Biochemist: What surface does the binder cover on this Streptomyces Tyr recombinase domain-containing protein?

Structural biologist: Mostly short helices and loops late in the chain, plus a patch near the N-terminus. Every structure and binding outcome here is computed, not measured.

Biochemist: The target is: MRPDASCEESCSLSKLAIGKSSLLSADHVRALLDSIQEESSGVVFPFLAFMAGTALSPGEAVSVRVHELTLPEGEFGEVLVRAGEGRRVPVSPDIVGVLRRWIDEADLEFEDLLFPAERGGPLASSEYKRAWRRARQAVLSPGEVQAGLGEQVSSLRDSCLDRWLEAGVPAWGVAEWAGVSASWIALRYPHRFGLEDVEIDWGHLEEILRLPDIPER

The starting 68-residue binder is: MRKLTPKELEWFGFALKEDYEEGLIDPGDKEKVKEILIALKANMAELPEEERSKSAMEALDEVLEELN

Folding the sequences together gives this model.
């Protein structure tokens, strides 16, 4: 039997679950990216915008090369992510535009990293983390910062996955695009599947009785 | 909040069984996964009988038994 709510919270050791209040809203993401675009080096904005629109992890994103992209002007594009068995992730038209502009501005070639550090090689984590922290301070309220909203850059991935789920992308599609298992999705976003709203004992009693019971609500 | 479609419930039933068989469910998440499986069964039970997947419900039950 589960104990009270406070014990239940401490007994739930899954580090995967993310609360709805811990997710960046679409307005948060837009404001954060606008701040980054105004205040950061050339590579950091397209990098973070790419993560926000594709849900790739930072480790995946720093490894992408130009030839792994398909960027048709004004249409959905695609990125081939080589992690694991490989997967294809859609790139929205506005992110296609950001990436096309970045590739031109940086004079990137087919075999180049999409997001190179100034000296070459993969973009350094300290560089994008610093820009991220600065944007959070500039955009989020003191209460939001204190609550840890968006503390990790990976919050962009969570926001993207949650937005896909909210928009009605089937769960198997989100899992495929994100490169995650069904159990991962279910453990991470219980709020999106109605799992948090289901009183398990009531549903079980209703099923086994099969007689008309009047719910309290 | 978005309710799961009948096809999504069916997919979860088979996919969570697959995840369990492949060892993708951490032992530390065992109790939380049980709660998820029970909730998925409850969601499936809310569907009209003709939309329920008996085989997916059996898969959920099988994993619940294995986790007990």
């Amino acid at each position: 039997m589960r104990p009270d709510a406070s014990c239940e919270e401490s007994c739930s050791l899954s580090k995967l679950a993310i609360g709805k209040s811990s997710l960046l809203s679409a307005d948060h993401v837009r404001a954060l990216l606008d701040s980054i675009q105004e205040e950061s080096s050339g590579v950091v904005f397209p990098f973070l915008a790419f993560m926000a629109g594709t849900a790739l992890s930072p480790g995946e994103a720093v490894s992408v090369r130009v030839h792994e992209l398909t960027l048709p002007e004004g249409e959905f594009g695609e990125v081939l992510v080589r992690a694991g068995e490989g997967r294809r992730v859609p790139v929205s038209p506005d992110i296609v535009g950001v990436l096309r502009r970045w590739i031109d501005e940086a004079d990137l070639e087919f075999e180049d990293l999409l997001f190179p550090a100034e000296r070459g090689g993969p973009l350094a984590s300290s560089e994008y983390k610093r820009a991220w922290r600065r944007a959070r301070q500039a955009v989020l309220s003191p209460g939001e910062v204190q609550a840890g909203l968006g503390e990790q850059v990976s919050s962009l991935r969570d926001s993207c996955l949650d937005r896909w789920l909210e928009a009605g992308v089937p769960a198997w599609g989100v899992a495929e695009w994100a490169g995650v298992s069904a159990s991962w999705i279910a453990l991470r976003y219980p709020h999106r599947f109605g799992l948090e709203d289901v009183e398990i004992d009531w549903g079980h009693l209703e099923e086994i009785l099969r007689l008309p019971d009047i719910p309290e609500r | 909040m978005r309710k799961l479609t009948p096809k999504e419930l069916e997919w979860f039933g088979f996919a969570l069984k697959e995840d369990y068989e492949e060892g993708l469910i951490d032992p530390g998440d065992k109790e939380k996964v049980k709660e998820i499986l029970i909730a998925l069964k409850a969601n499936m039970a809310e569907l009209p009988e003709e939309e329920r997947s008996k085989s997916a419900m059996e898969a959920l039950d099988e994993v619940l038994e294995e986790l007990n």

The first mutant has R to K at position 2 and K to I at position 7. Binder R2 hydrogen-bonds to the backbone of target L165 and G168, and K7 lies against target W172. Would the modelled hold be firmer?

Structural biologist: No, far less firm, with no reliable pose. Lysine may not reproduce arginine's hydrogen bonds, but either swap could be responsible.

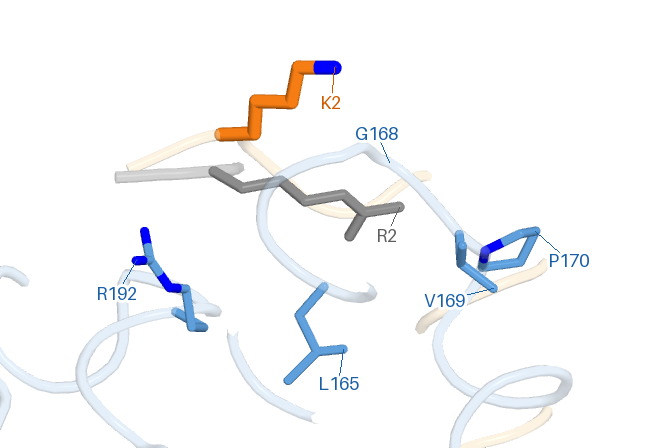
R to K at position 2 near target L165 and G168, with the old side chain gray, the new orange and target residues blue. These views use one predicted model apiece and draw its polar contacts as dashes; the description keeps to bonds found in a majority of the models.

Biochemist: Binder L4, in the opening loop, touches target F193. Which way does predicted affinity move with L to W at position 4?

Structural biologist: Sharply upward, making this the baseline. W4 contacts target L165, R192 and F193 and hydrogen-bonds to the R192 backbone. The indole probably fills more space while supplying a donor that leucine lacks.

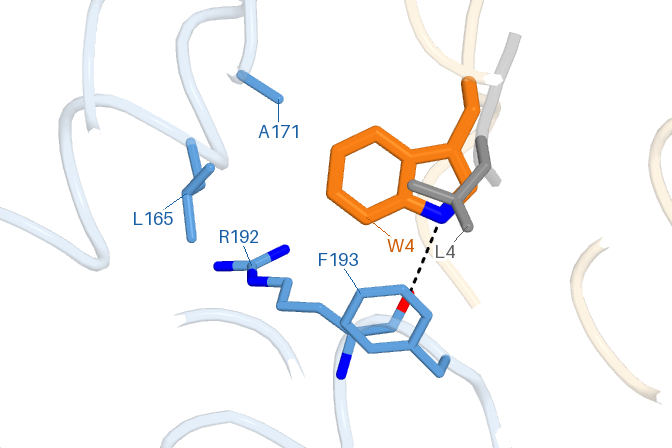
L to W at position 4, with target L165, R192 and F193.

Biochemist: In the binder's second helix, E35 rests on target L195. Could E to W at position 35 tighten the predicted hold?

Structural biologist: No, it loosens. W35 adds target I200, W202 and L205, but binder I36 loses L195 and K32 loses target S12. The new packing may not repay that disturbance.

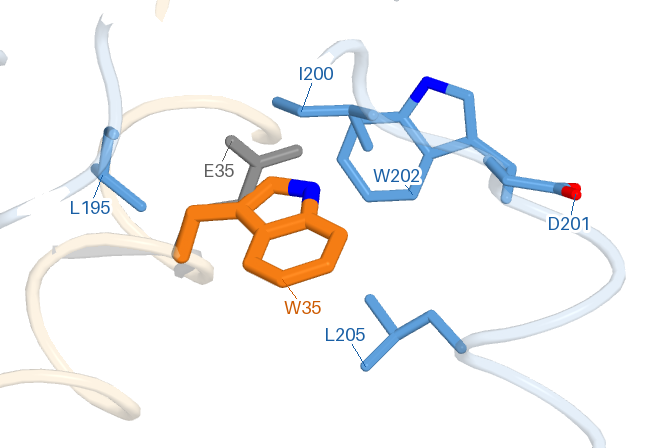
E to W at position 35, with target L195, I200, W202 and L205.

Biochemist: In the first helix, F12 meets target A171, A182 and F193. True or false: F to K at position 12 costs predicted binding.

Structural biologist: True, a great deal, and no dependable pose emerges. A charge is presumably unwelcome on this nonpolar patch.

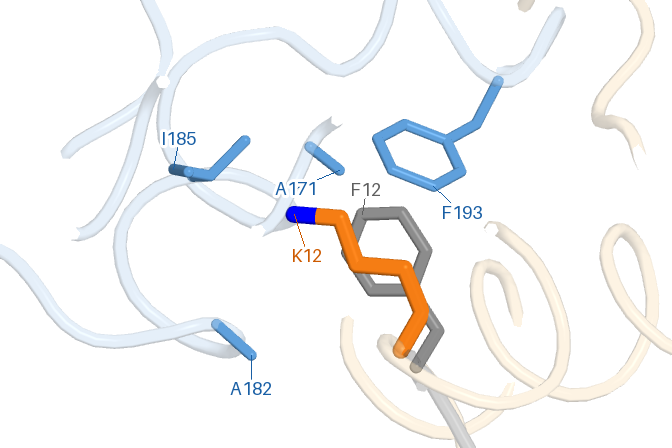
F to K at position 12, with target A171, A182 and F193.

Biochemist: On that same patch, does F to M at position 12 model as stronger or weaker than the baseline?

Structural biologist: Much weaker. M12 keeps target A182 and F193 but loses A171, and binder W4, E8 and L16 shed contacts too. Hydrophobicity alone seems insufficient; the ring's shape probably matters.

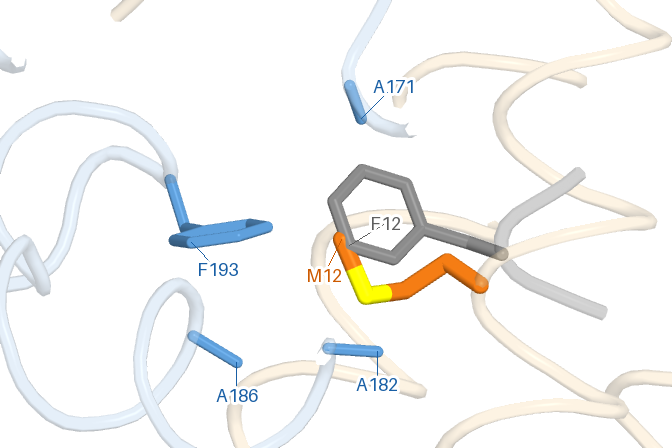
F to M at position 12, with target A171, A182 and F193.

Biochemist: Binder E8 lies against target P170, A171 and W172, hydrogen-bonding to the A171 backbone, while A39 grazes target F193 and L195. Would E to Q at position 8 with A to L at position 39 hold more firmly in the model?

Structural biologist: No, far less firmly, without a credible pose. The amide may be a poorer acceptor, or leucine may crowd the interface.

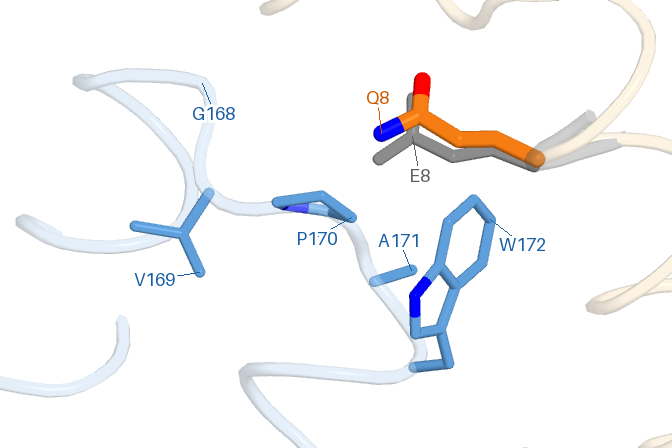
E to Q at position 8, with target P170, A171 and W172.

Biochemist: Next is E to D at position 8 with D to P at position 29. Binder D29 hydrogen-bonds to target S14 and touches L187. Where does computed affinity go?

Structural biologist: Steeply downward, with no trustworthy pose. Aspartate may fall short of target A171, and proline lacks D29's carboxylate, but the effects cannot be separated.

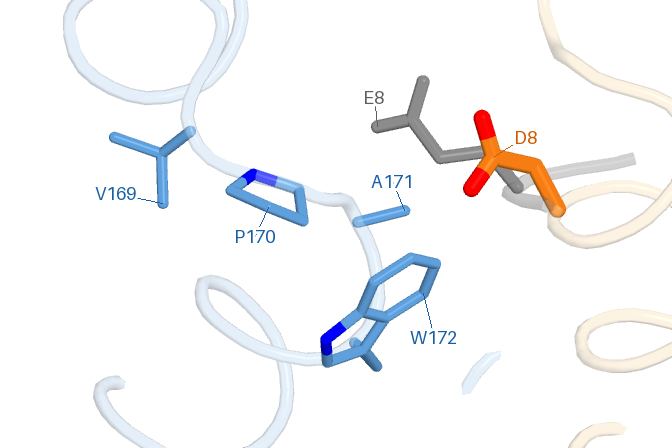
E to D at position 8, with target P170, A171 and W172.

Biochemist: Binder I36 sits among target A186, L187, F193 and L195. Could I to Y at position 36 give a tighter predicted hold?

Structural biologist: No, a far looser one, with the binder's placement uncertain. The ring or its hydroxyl may fit poorly.

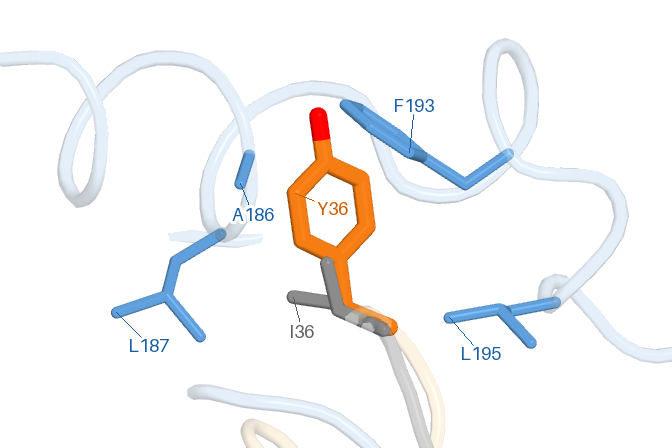
I to Y at position 36, with target A186, L187, F193 and L195.

Biochemist: True or false: I to F at position 36, in that same pocket, costs modelled binding.

Structural biologist: True, heavily, and again no pose is convincing. With no hydroxyl to blame, ring size or shape is the likelier problem.

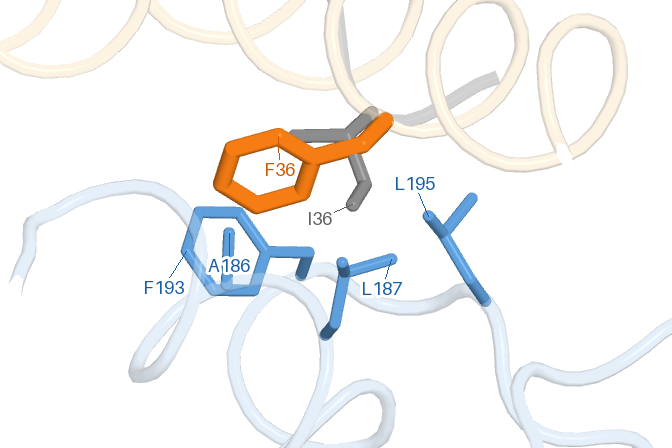
I to F at position 36, with target A186, L187, F193 and L195.

Biochemist: Binder D19 hydrogen-bonds to both the side chain and backbone of target S183. Is D to W at position 19 predicted to be stronger or weaker?

Structural biologist: Far weaker, with no reliable pose. A bulky indole probably cannot replace a compact hydrogen-bond acceptor.

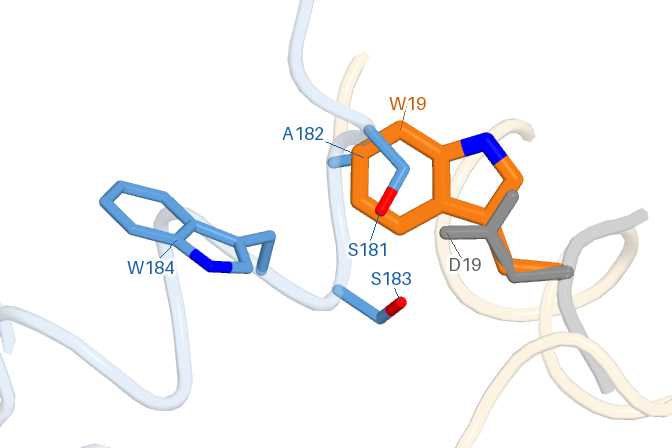
D to W at position 19, with target A182 and S183.

Biochemist: Would D to Q at position 19, facing that same serine, hold more firmly in the prediction?

Structural biologist: No, much less firmly, and the placement is doubtful. Glutamine is polar but longer and neutral, suggesting that reach or charge matters.

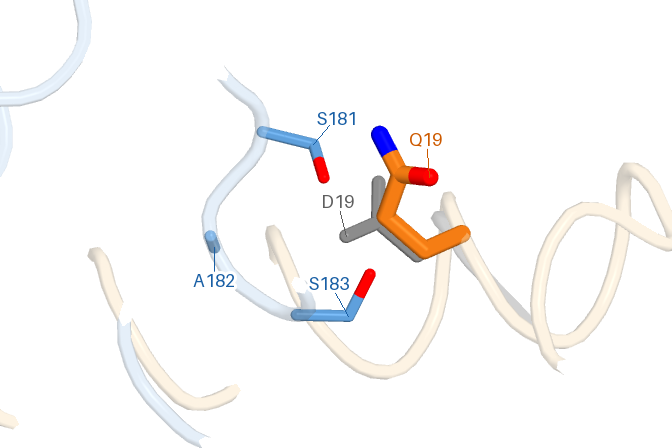
D to Q at position 19, with target A182 and S183.

Biochemist: Back at the binder's hydrogen bond to target A171, which way does E to A at position 8 move predicted affinity?

Structural biologist: Far downward, leaving no dependable pose. This swap isolates E8, whose carboxylate likely anchors to the backbone at the start of a target helix.

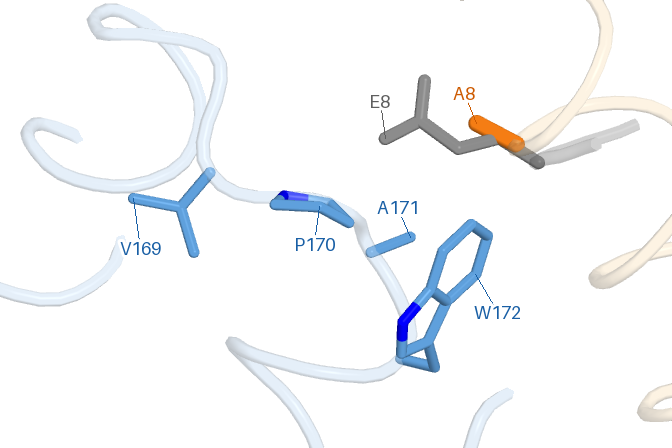
E to A at position 8, with target P170, A171 and W172.

Biochemist: Binder M1 and L40 both touch target F193 in the baseline. Could M to S at position 1 with L to M at position 40 tighten the modelled hold?

Structural biologist: No, it loosens greatly, with no credible pose. Packing around F193 may suffer, though neither swap can be singled out.

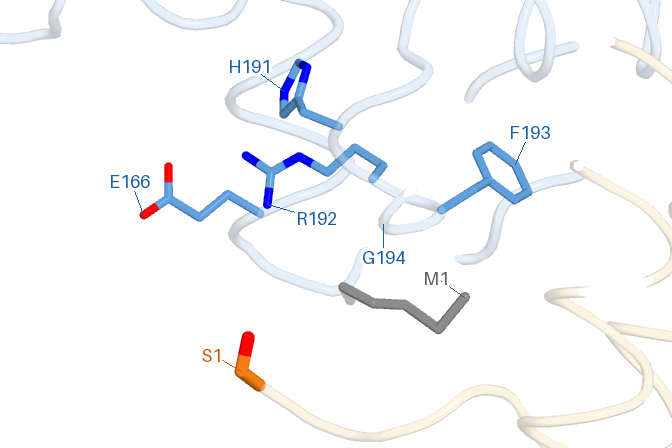
M to S at position 1, with target H191, R192 and F193.

Biochemist: True or false: D to I at position 29, where the binder meets target S14 and L187, costs predicted binding.

Structural biologist: True, a lot, and no trustworthy pose remains. Isoleucine, like proline, has no side-chain partner to offer S14, which may explain it.

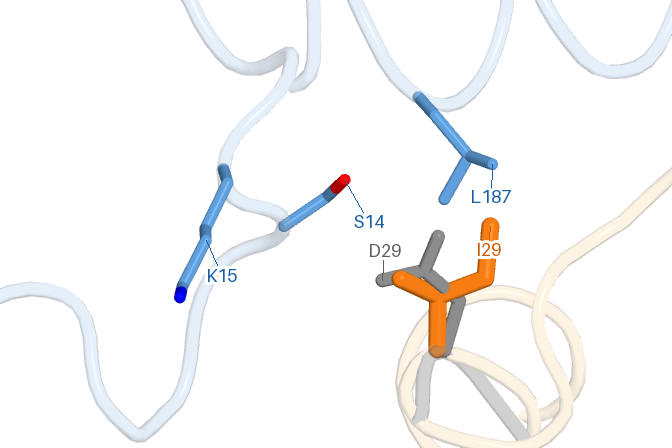
D to I at position 29, with target S14 and L187.

Biochemist: Binder V33 touches target L187. Does V to M at position 33 model as stronger or weaker?

Structural biologist: Stronger, so it joins W4 in the baseline. M33 keeps L187 and reaches target S183, while binder K32 trades target S12 for L187. The longer, flexible chain probably fills a gap.

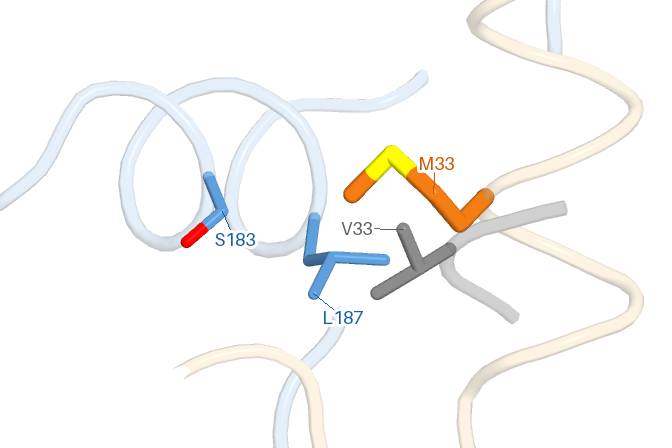
V to M at position 33, with target S183 and L187.

Biochemist: In this baseline, D19 hydrogen-bonds to target S183 and the A182 backbone. Would D to P at position 19 give a firmer computed hold?

Structural biologist: No, a far weaker one, without a convincing pose. Proline removes the carboxylate, as the other swaps here do, and may also distort the helix.

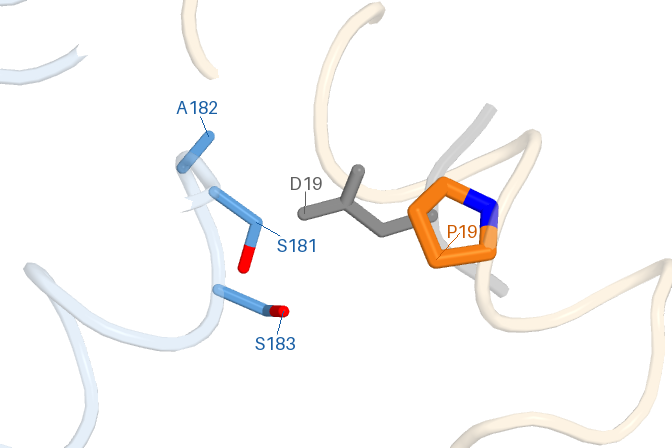
D to P at position 19, with target A182 and S183.

Biochemist: Binder K32 touches target L187 and forms a salt bridge with D197, while E35 rests on target L195. Where does predicted affinity go with K to M at position 32 and E to K at position 35?

Structural biologist: Upward, and both are kept. M32 gives up the salt bridge but contacts target S14, L187 and P190, and K35 retains L195. Better nonpolar packing may contribute, though the credit belongs to the pair.

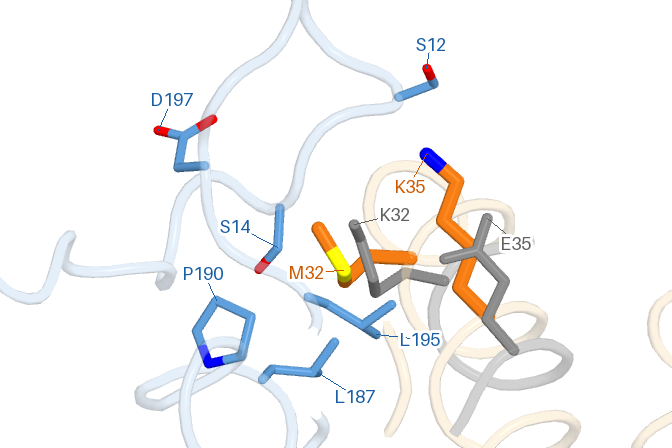
K to M at position 32 and E to K at position 35, with target S14, L187, P190, L195 and D197.

Biochemist: Which design comes out best overall?

Structural biologist: The one carrying W4, M32, M33 and K35, predicted to bind far better than the start and with a confidently modelled interface: MRKWTPKELEWFGFALKEDYEEGLIDPGDKEMMKKILIALKANMAELPEEERSKSAMEALDEVLEELN

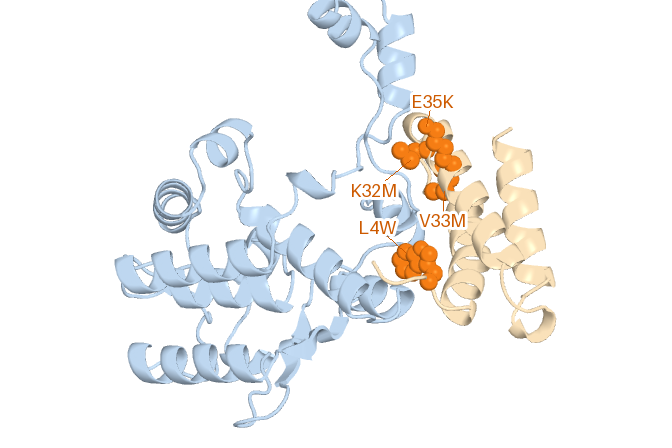
The final complex, with the target pale blue, the binder pale orange and changed side chains as orange spheres.

Biochemist: So what does this target want from a binder?

Structural biologist: The predictions favor nonpolar packing around target F193 and L187: tryptophan at binder position 4, phenylalanine at 12, isoleucine at 36 and methionine at 33, with M32 and K35 helping as a pair. They also favor three acidic anchors: binder E8 to target A171, D19 to S183, and D29 to S14. Binder R2, K7, W11, L16 and L40 contribute contacts too, though none is varied alone.

They argue against removing those carboxylates, replacing F12 with a flexible or charged chain, and placing aromatic rings at 36 or tryptophan at 35. Extra bulk appears useful only where the target has room for it.